Biochemist: The target is a bacterial plasmid stabilization protein: MNYAFHPEALQEYLDGVSWYAHISPRVAEAFILDAEGAIERILTHPRAWPVLEDDVRRCLLKRFPFAIYYCIEDAAITLYAVMHTSRRPGYWRSRTE

The starting nanobody, numbered sequentially along its chain, is: QVQLQESGGGLEQAGDSLRLSCAASGLTSSSYGMGWFRQAPGKEREFVAYIGGSSGRTYYTNSVKGRFTISRDNAKNTVYLQMNSLKPEDTAVYYCARILSPLLVHRQEYLYYWGQGTQVTVSS

Computed backbone of the complex, before any changes:
């Protein structure tokens, strides 16, 4: 199944990588692997997570305090947020227009 | 420690074919992406091709689509770049890299594992 990042979700992902890279390359590497693992689980089992609202679903990372918000649209997946779990829910709603 | 070693570079004529290999060792994870970058004299290193680990998805820069094919042999822990219909503009040092995410192919500061490079020269 194909997927794409909303531009703001891509920036959130890259910001996370940059943040952890300031700690060390090893921590950044672990974050990338955790995020890529979450994306792989979404692509393999896109309907495994419940719809929260407006067809948006959420997959939590296993090691890092982030969640990936996504929708399934015509056999493709759009990733709308790579959200640190301390952020206010729903800030990404305008991205699903 | 991850070590990457390219081989197969050489001098070719325009229109010829060449296959590059990248042998990997010291890997601590079995599911990872790999790719090829190239650097022509006086230019920045640029993305060429990517192959995903478990997904097997491939992506190519536009100038090589239809001419280059990336593949991997997981049993040998080796990635290949088959380069057909070579052009003088393909002249560069070719590097393989461990690419943990295809989203990072244009953010080389987050790619930590590189080979030493192999020279490909294409004469007209």
């Amino acid at each position: 199944m194909n997927y794409a990042f909303h531009p703001e979700a891509l920036q959130e992902y890259l910001d996370g990588v940059s943040w952890y890279a300031h700690i060390s390359p090893r921590v950044a590497e672990a974050f990338i692997l955790d995020a890529e693992g979450a994306i792989e689980r979404i692509l393999t089992h896109p309907r495994a997570w419940p719809v929260l609202e407006d067809d948006v679903r959420r997959c939590l990372l296993k090691r890092f305090p982030f969640a990936i918000y996504y929708c399934i649209e015509d056999a493709a997946i759009t990733l709308y947020a790579v959200m640190h779990t301390s952020r206010r829910p729903g800030y990404w709603r305008s991205r699903t227009e | 420690q991850v070590q990457l070693q390219e081989s197969g570079g050489g001098l070719e004529q325009a229109g010829d074919s060449l296959r590059l290999s990248c042998a990997a060792s010291g890997l601590t994870s079995s599911s990872y992406g790999m790719g090829w970058f190239r650097q022509a004299p006086g230019k920045e290193r640029e993305f060429v091709a990517y192959i995903g680990g478990s997904s097997g998805r491939t992506y190519y820069t536009n100038s090589v689509k239809g001419r280059f094919t990336i593949s991997r042999d997981n049993a040998k822990n080796t990635v290949y770049l088959q380069m057909n219909s070579l052009k003088p503009e393909d002249t560069a040092v070719y590097y393989c890299a461990r690419i943990l995410s295809p989203l990072l192919v244009h953010r080389q500061e987050y790619l930590y594992y590189w080979g030493q490079g192999t020279q490909v020269t294409v004469s007209s």

Structural biologist: All structures and binding effects here are computed, with a model scoring the interface, and none is measured.

Biochemist: The first round changes the binder's Gln108 to Leu and Tyr110 to Phe, both in CDR3. What happens?

Structural biologist: The pair is superior by the score and becomes the reference, the best design so far. Phe110 still rests against target Val17 and Ser18 but leaves Ala21, and binder Tyr113 loses its hydrogen bond to target Glu29. Position 108 makes no lasting contact either way. Dropping a hydroxyl beside valine may suit that greasy spot, though neither mutation is isolated.

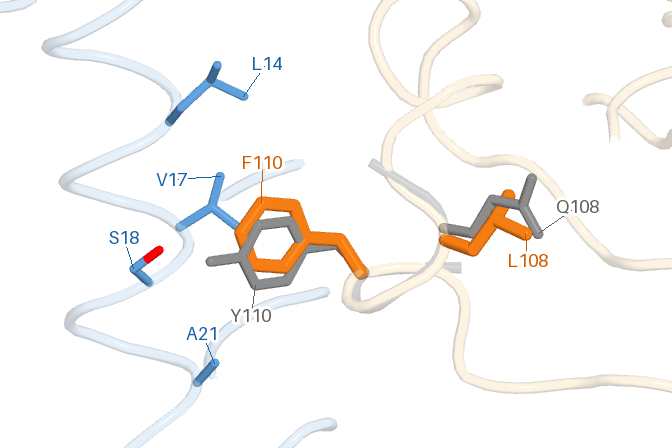
Binder Tyr110 to Phe and Gln108 to Leu near target Leu14, Val17, Ser18 and Ala21, with old side chains gray, new ones orange and target residues blue. These views use one predicted model apiece and draw its polar contacts as dashes; the discussion ignores those that don't recur across predictions.

Biochemist: What about Leu103 to Pro with Tyr112 to Arg, also in CDR3?

Structural biologist: That is predicted to be very harmful, so the reference stands. Leu103 lies against target Phe5 and Tyr13, and Tyr112 against target Pro25 and Glu29. The variant cannot be placed reliably, leaving no new contacts to interpret.

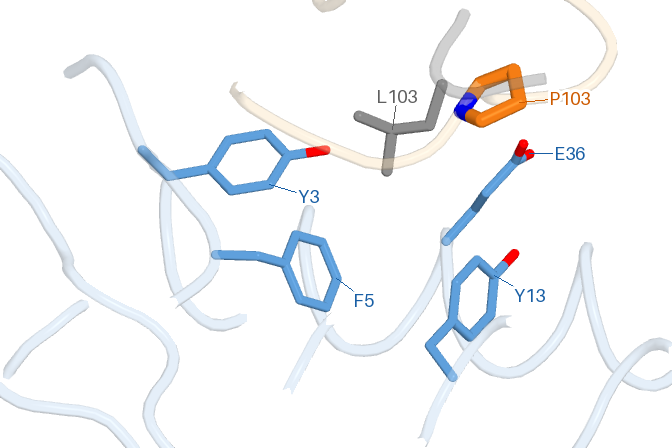
Binder Leu103 to Pro near target Tyr3, Phe5, Tyr13 and Glu36.

Biochemist: And Arg107 to Tyr with Tyr112 to Arg?

Structural biologist: This design is more likely to bind, by the model, and is the new reference. Tyr107 settles onto target Leu14, which the arginine only grazed. Arg112 keeps the contacts with target Pro25 and Glu29 and adds a salt bridge to Glu29, while binder Arg98 loses its own. Binder Arg57 also pairs with target Glu40. A ring against leucine and a positive charge against glutamate could both contribute.

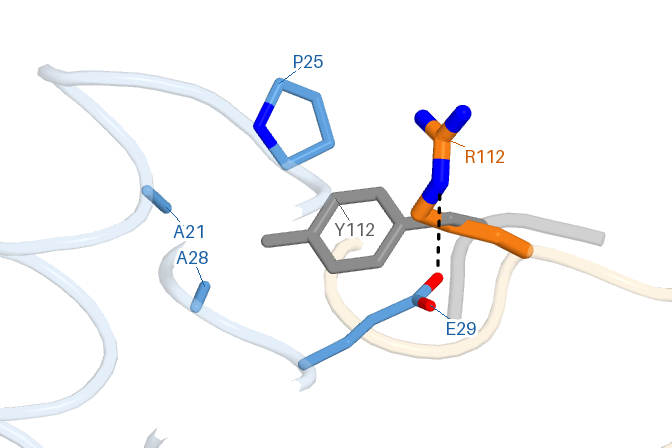
Binder Tyr112 to Arg near target Ala21, Pro25, Ala28 and Glu29.

Biochemist: How does Ser55 to Pro, in CDR2, fare with Phe110 to Arg?

Structural biologist: It is expected to hurt badly and is dropped. Pro55 sits more firmly against target Glu40, but Arg110 abandons target Val17 and Ser18. Despite some gains elsewhere, binder Leu103 loses target Tyr13, and Arg112 loses target Pro25 and its salt bridge. A charge replacing a buried-style, nonpolar contact may unsettle the loop, though the proline could share the blame.

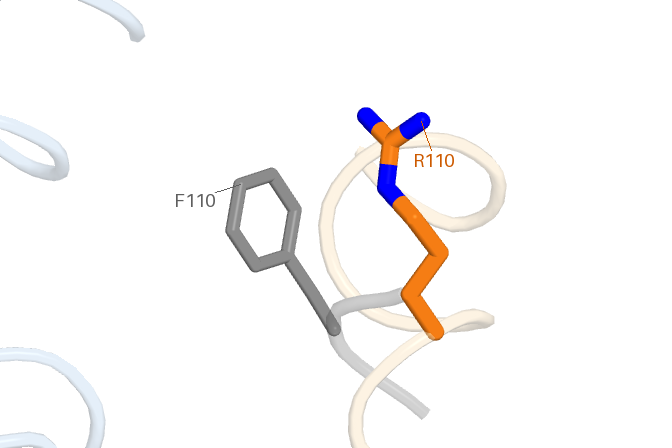
Binder Phe110 to Arg, with the old binder laid onto the new pose and no target residue close enough to draw.

Biochemist: Next, Arg57 to Leu with Leu100 to Val?

Structural biologist: The result is far inferior by the score, with no trustworthy pose, and we keep the reference. Arg57 in CDR2 bridges to target Glu40, and Leu100 in CDR3 nestles against target Glu29, Ile32 and Leu33. Leucine cannot form that bridge and valine has less reach, so either might matter.

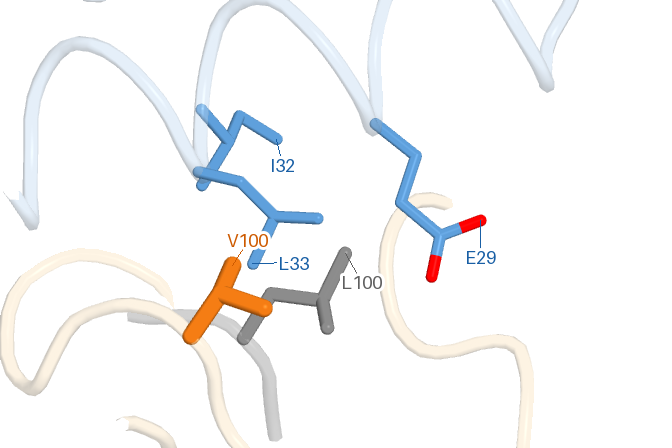
Binder Leu100 to Val near target Glu29, Ile32 and Leu33.

Biochemist: What does Arg112 to Tyr do alone?

Structural biologist: This reversion is predicted to be harmful, so arginine stays. Tyrosine touches target Pro25 and Ala28 but gives up the salt bridge to Glu29, and binder Arg57 loses its bridge too. As a single mutation, it shows that arginine is favored here, probably for its charge.

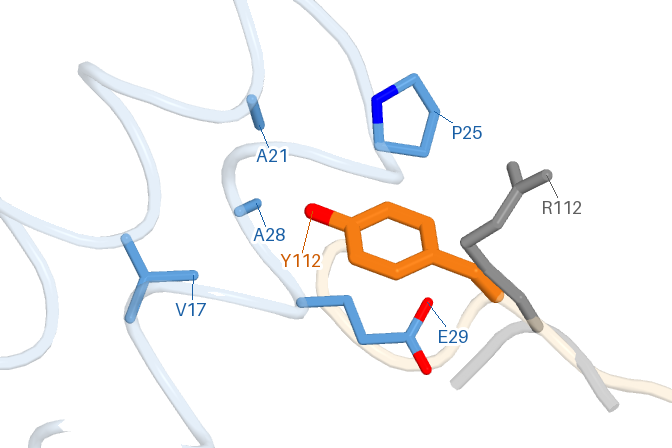
Binder Arg112 to Tyr near target Pro25, Ala28 and Glu29.

Biochemist: How about Phe110 to Val with Tyr113 to Phe?

Structural biologist: That variant is much less likely to bind, by the model, and is set aside. Its pose is uncertain. Tyr113 only brushes target Glu29, whereas Phe110 covers target Val17 and Ser18, so I suspect valine is too small, without being able to separate the two.

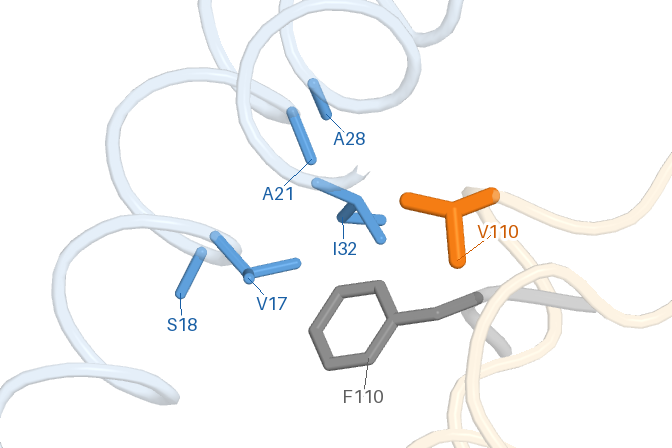
Binder Phe110 to Val near target Val17, Ser18 and Ala21.

Biochemist: In CDR1, what comes of Ser31 to Lys and Met34 to Ile?

Structural biologist: They are expected to help, and both enter the reference. Neither position holds a contact with the target, before or after. Binder Arg98 regains its salt bridge to target Glu29, while Arg57 loses the one to target Glu40. The contacts don't explain the gain.

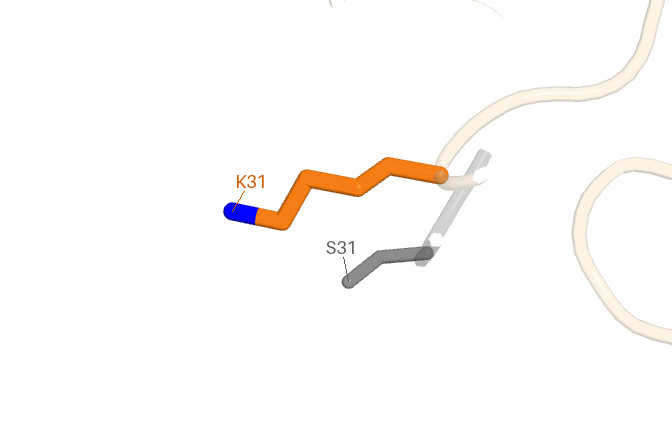
Binder Ser31 to Lys, with no target residue near enough to draw.

Biochemist: Suppose we change Phe110 to Leu and Arg112 to Leu?

Structural biologist: That is predicted to be strongly harmful, and the reference holds. No dependable pose emerges. The mutations remove both the ring on target Val17 and Ser18 and the charge facing target Glu29, and hydrophobicity alone apparently cannot replace that combination.

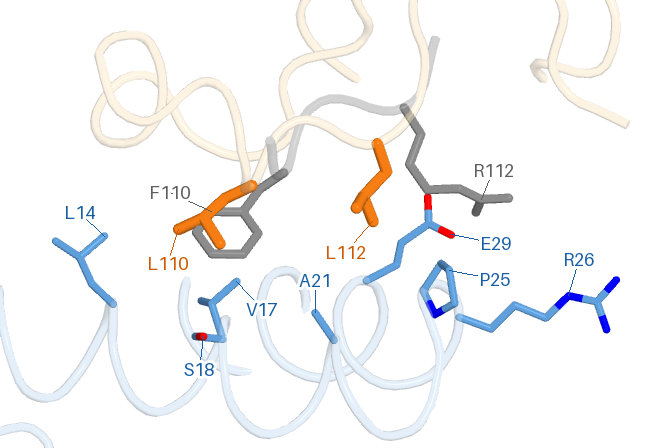
Binder Phe110 to Leu and Arg112 to Leu near target Val17, Ser18, Pro25 and Glu29.

Biochemist: And Tyr107 to Phe with Arg112 to Asp?

Structural biologist: The pair is far inferior by the score and is discarded. Phe107 keeps target Leu14, and binder Arg57 recovers its bridge to target Glu40, but Asp112 loses target Pro25 and Glu29. A short acidic side chain facing a glutamate is the likelier cause.

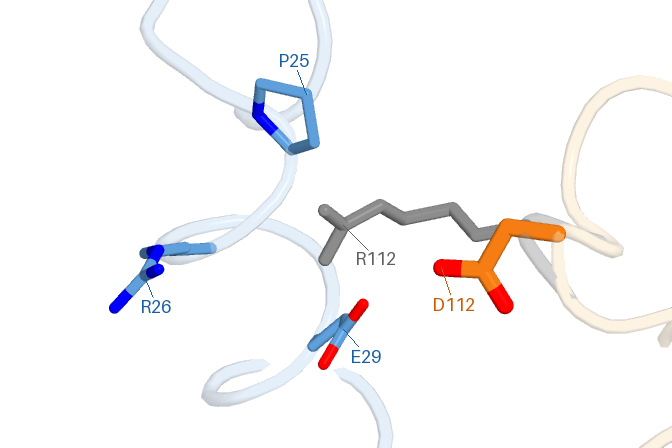
Binder Arg112 to Asp near target Pro25, Arg26 and Glu29.

Biochemist: What does the round with Ser55 to Asn and Ile99 to Val give?

Structural biologist: A design more likely to bind, by the model, which takes over as the reference. Asn55 just reaches target Glu40, where serine had no steady contact. Position 99 in CDR3 stays off the target. An amide can donate a hydrogen bond to glutamate, but so faint a contact explains little.

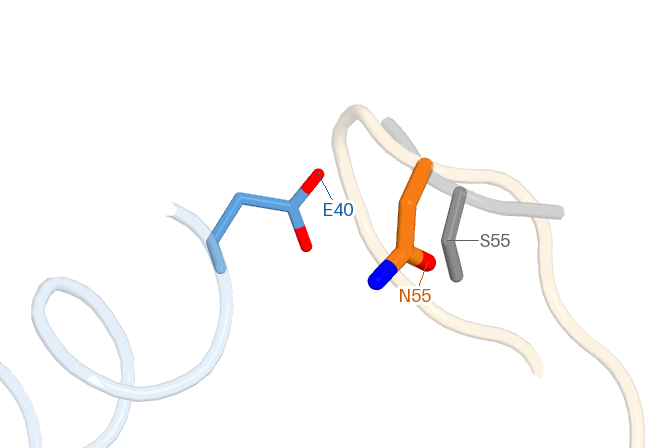
Binder Ser55 to Asn near target Glu40.

Biochemist: Now Leu100 to Tyr with Ser101 to Asn?

Structural biologist: These are expected to hurt greatly, and neither is kept. In the reference, Leu100 fits against target Glu29 and Leu33, and Ser101 hydrogen-bonds to target Glu36. Larger side chains may crowd this stretch, but the variant's placement is too doubtful to confirm it.

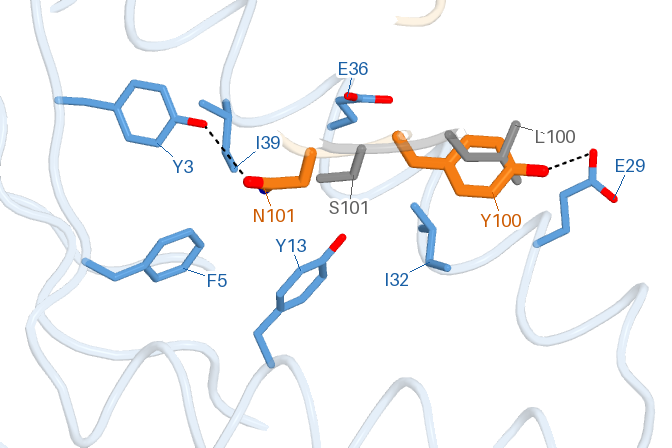
Binder Leu100 to Tyr and Ser101 to Asn near target Tyr13, Glu29, Ile32 and Glu36.

Biochemist: What about Tyr107 to Trp with Arg112 to Ser?

Structural biologist: By the score it is markedly inferior, leaving the reference unchanged. Trp107 still meets target Leu14, but Ser112 reaches neither Pro25 nor Glu29 on the target. Binder Leu100 also loses target Leu33, and Phe110 loses target Ser18. Arginine's length and charge may steady the neighboring contacts.

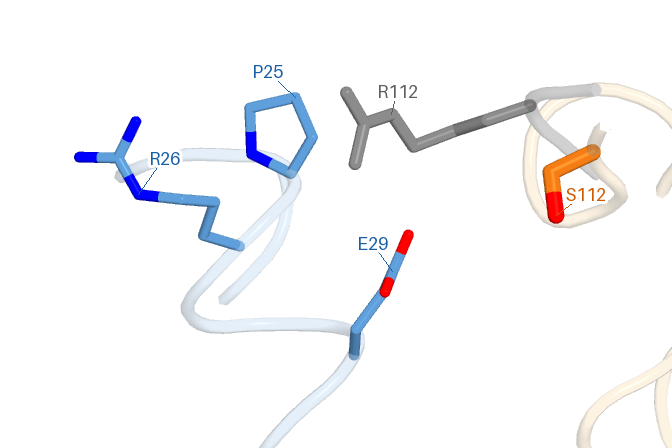
Binder Arg112 to Ser near target Pro25, Arg26 and Glu29.

Biochemist: And Asn55 to Arg with Pro102 to Tyr?

Structural biologist: The combination is predicted to be harmful and is not carried forward. Arg55 gains a salt bridge to target Glu40 and a hydrogen bond to target Thr44, while Tyr102 loses proline's light touch on target Glu36. Perhaps proline helps shape CDR3, and losing it outweighs the new bonds.

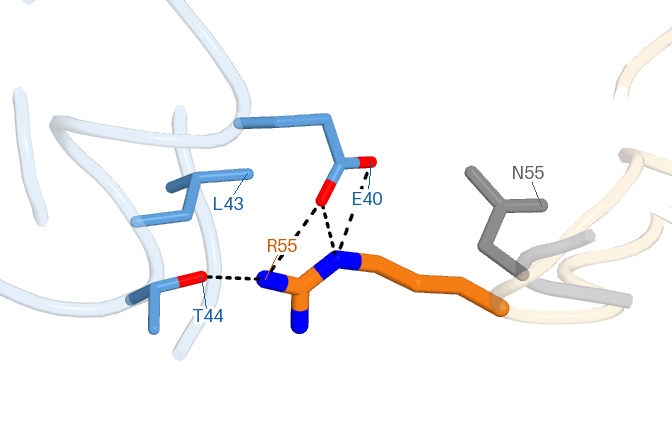
Binder Asn55 to Arg near target Glu40, Leu43 and Thr44.

Biochemist: What does Leu103 to Pro do by itself?

Structural biologist: It is superior by the score and joins the reference. Pro103 keeps target Phe5 and Leu10 but leaves Tyr13, which binder Ser101 now touches and hydrogen-bonds. The compact ring may make room for that bond or stiffen the loop. This mutation fared badly in round two, paired with Tyr112 to Arg in an earlier design, so its effect seems to depend on the surrounding sequence.

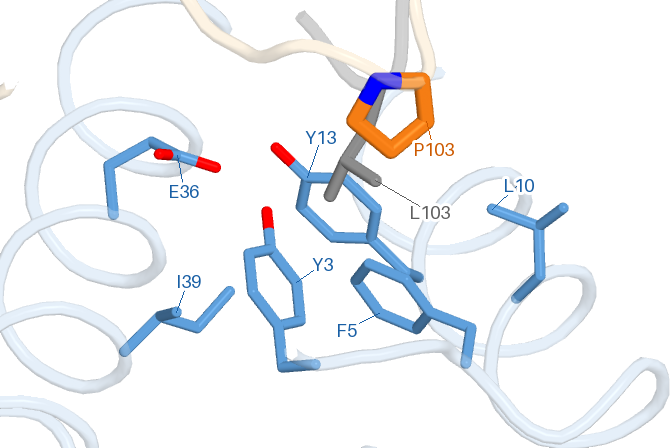
Binder Leu103 to Pro near target Phe5, Leu10 and Tyr13.

Biochemist: How do Arg98 to Thr and Ser101 to Leu fare?

Structural biologist: They make the binder far less likely to bind, by the model, and the reference remains. The pose is unreliable. Threonine cannot reproduce Arg98's salt bridge to target Glu29, nor can leucine's side chain make Ser101's hydrogen bonds to target Tyr13 and Glu36. Either loss could be responsible.

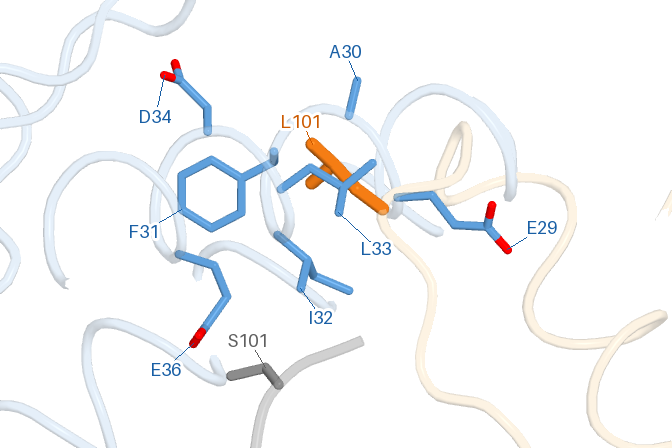
Binder Ser101 to Leu near target Ile32, Leu33 and Glu36, with the variant laid onto the earlier design's pose.

Biochemist: And Arg57 to Leu with Leu100 to Phe?

Structural biologist: That is expected to hurt severely, and both are dropped. Arg57 now hydrogen-bonds to the target's Met1 backbone and Asn2, which leucine's side chain cannot do. Phenylalanine may also be too bulky for Leu100's place against target Glu29 and Leu33. With no credible pose, this remains inference.

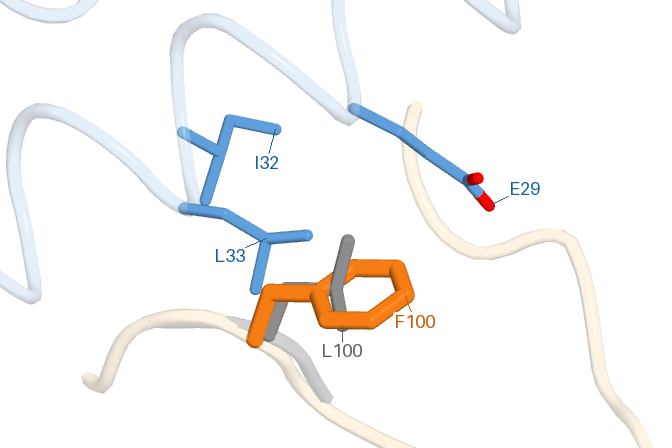
Binder Leu100 to Phe near target Glu29, Ile32 and Leu33.

Biochemist: In CDR2, what about Gly52 to Lys with Ser54 to Gly?

Structural biologist: The pair is predicted to be harmless but brings no real gain, so the reference stays. Lys52 adds a salt bridge to target Glu36, position 54 remains out of contact, and binder Arg57 loses its bond to the target's Met1 backbone. The gain and loss may cancel.

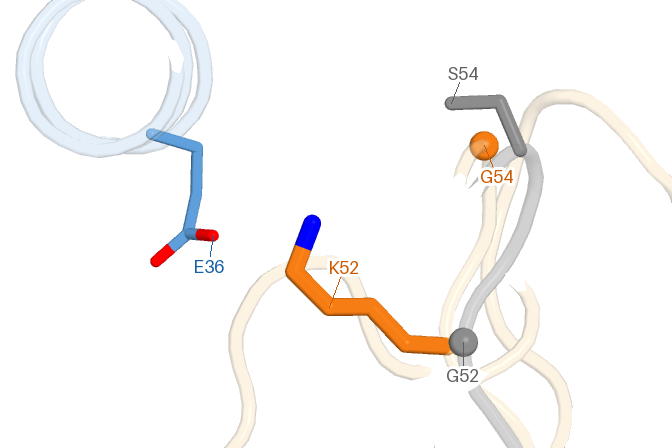
Binder Gly52 to Lys and Ser54 to Gly near target Glu36.

Biochemist: Which design is best overall?

Structural biologist: The reference from round fifteen, which is far superior to the start by the score and has a confidently predicted interface. It carries Lys31, Ile34, Asn55, Val99, Pro103, Tyr107, Leu108, Phe110 and Arg112: QVQLQESGGGLEQAGDSLRLSCAASGLTSSKYGIGWFRQAPGKEREFVAYIGGSNGRTYYTNSVKGRFTISRDNAKNTVYLQMNSLKPEDTAVYYCARVLSPPLVHYLEFLRYWGQGTQVTVSS

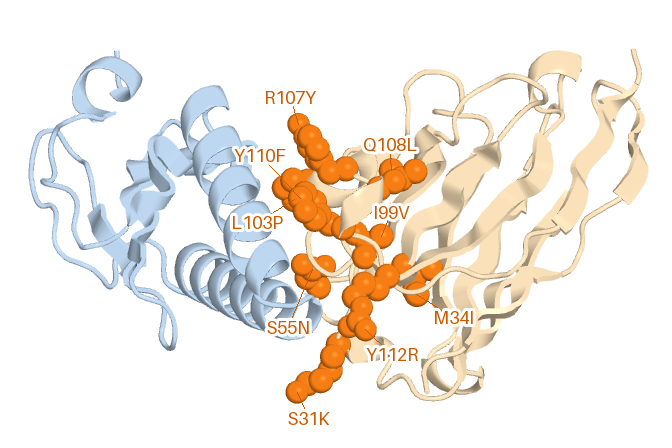
The final complex, with the target pale blue, the binder pale orange and side chains that differ from the start as orange spheres.

Biochemist: So what does this target want from a binder?

Structural biologist: The predictions favor a CDR3 that lays nonpolar side chains along the target: Leu100 on Leu33, Pro103 on Phe5 and Leu10, Leu104 on Ile32, and aromatic rings at 107 on Leu14 and at 110 on Val17 and Ser18.

They also favor positive or hydrogen-bonding partners for its glutamates. Binder Arg98 and Arg112 pair with target Glu29, and the small Ser101 bonds to target Glu36 and Tyr13. From CDR2, Asn55 hydrogen-bonds to target Glu40 in the final model, and Arg57 holds the target's N-terminus.

The predictions argue against giving up arginine at binder position 112, replacing the ring at 110, resizing Leu100, enlarging Ser101 or stripping the charge from 57 or 98, although only Arg112 among these is tested alone. An extra salt bridge is not enough to improve a design when other contacts or the loop's shape may suffer.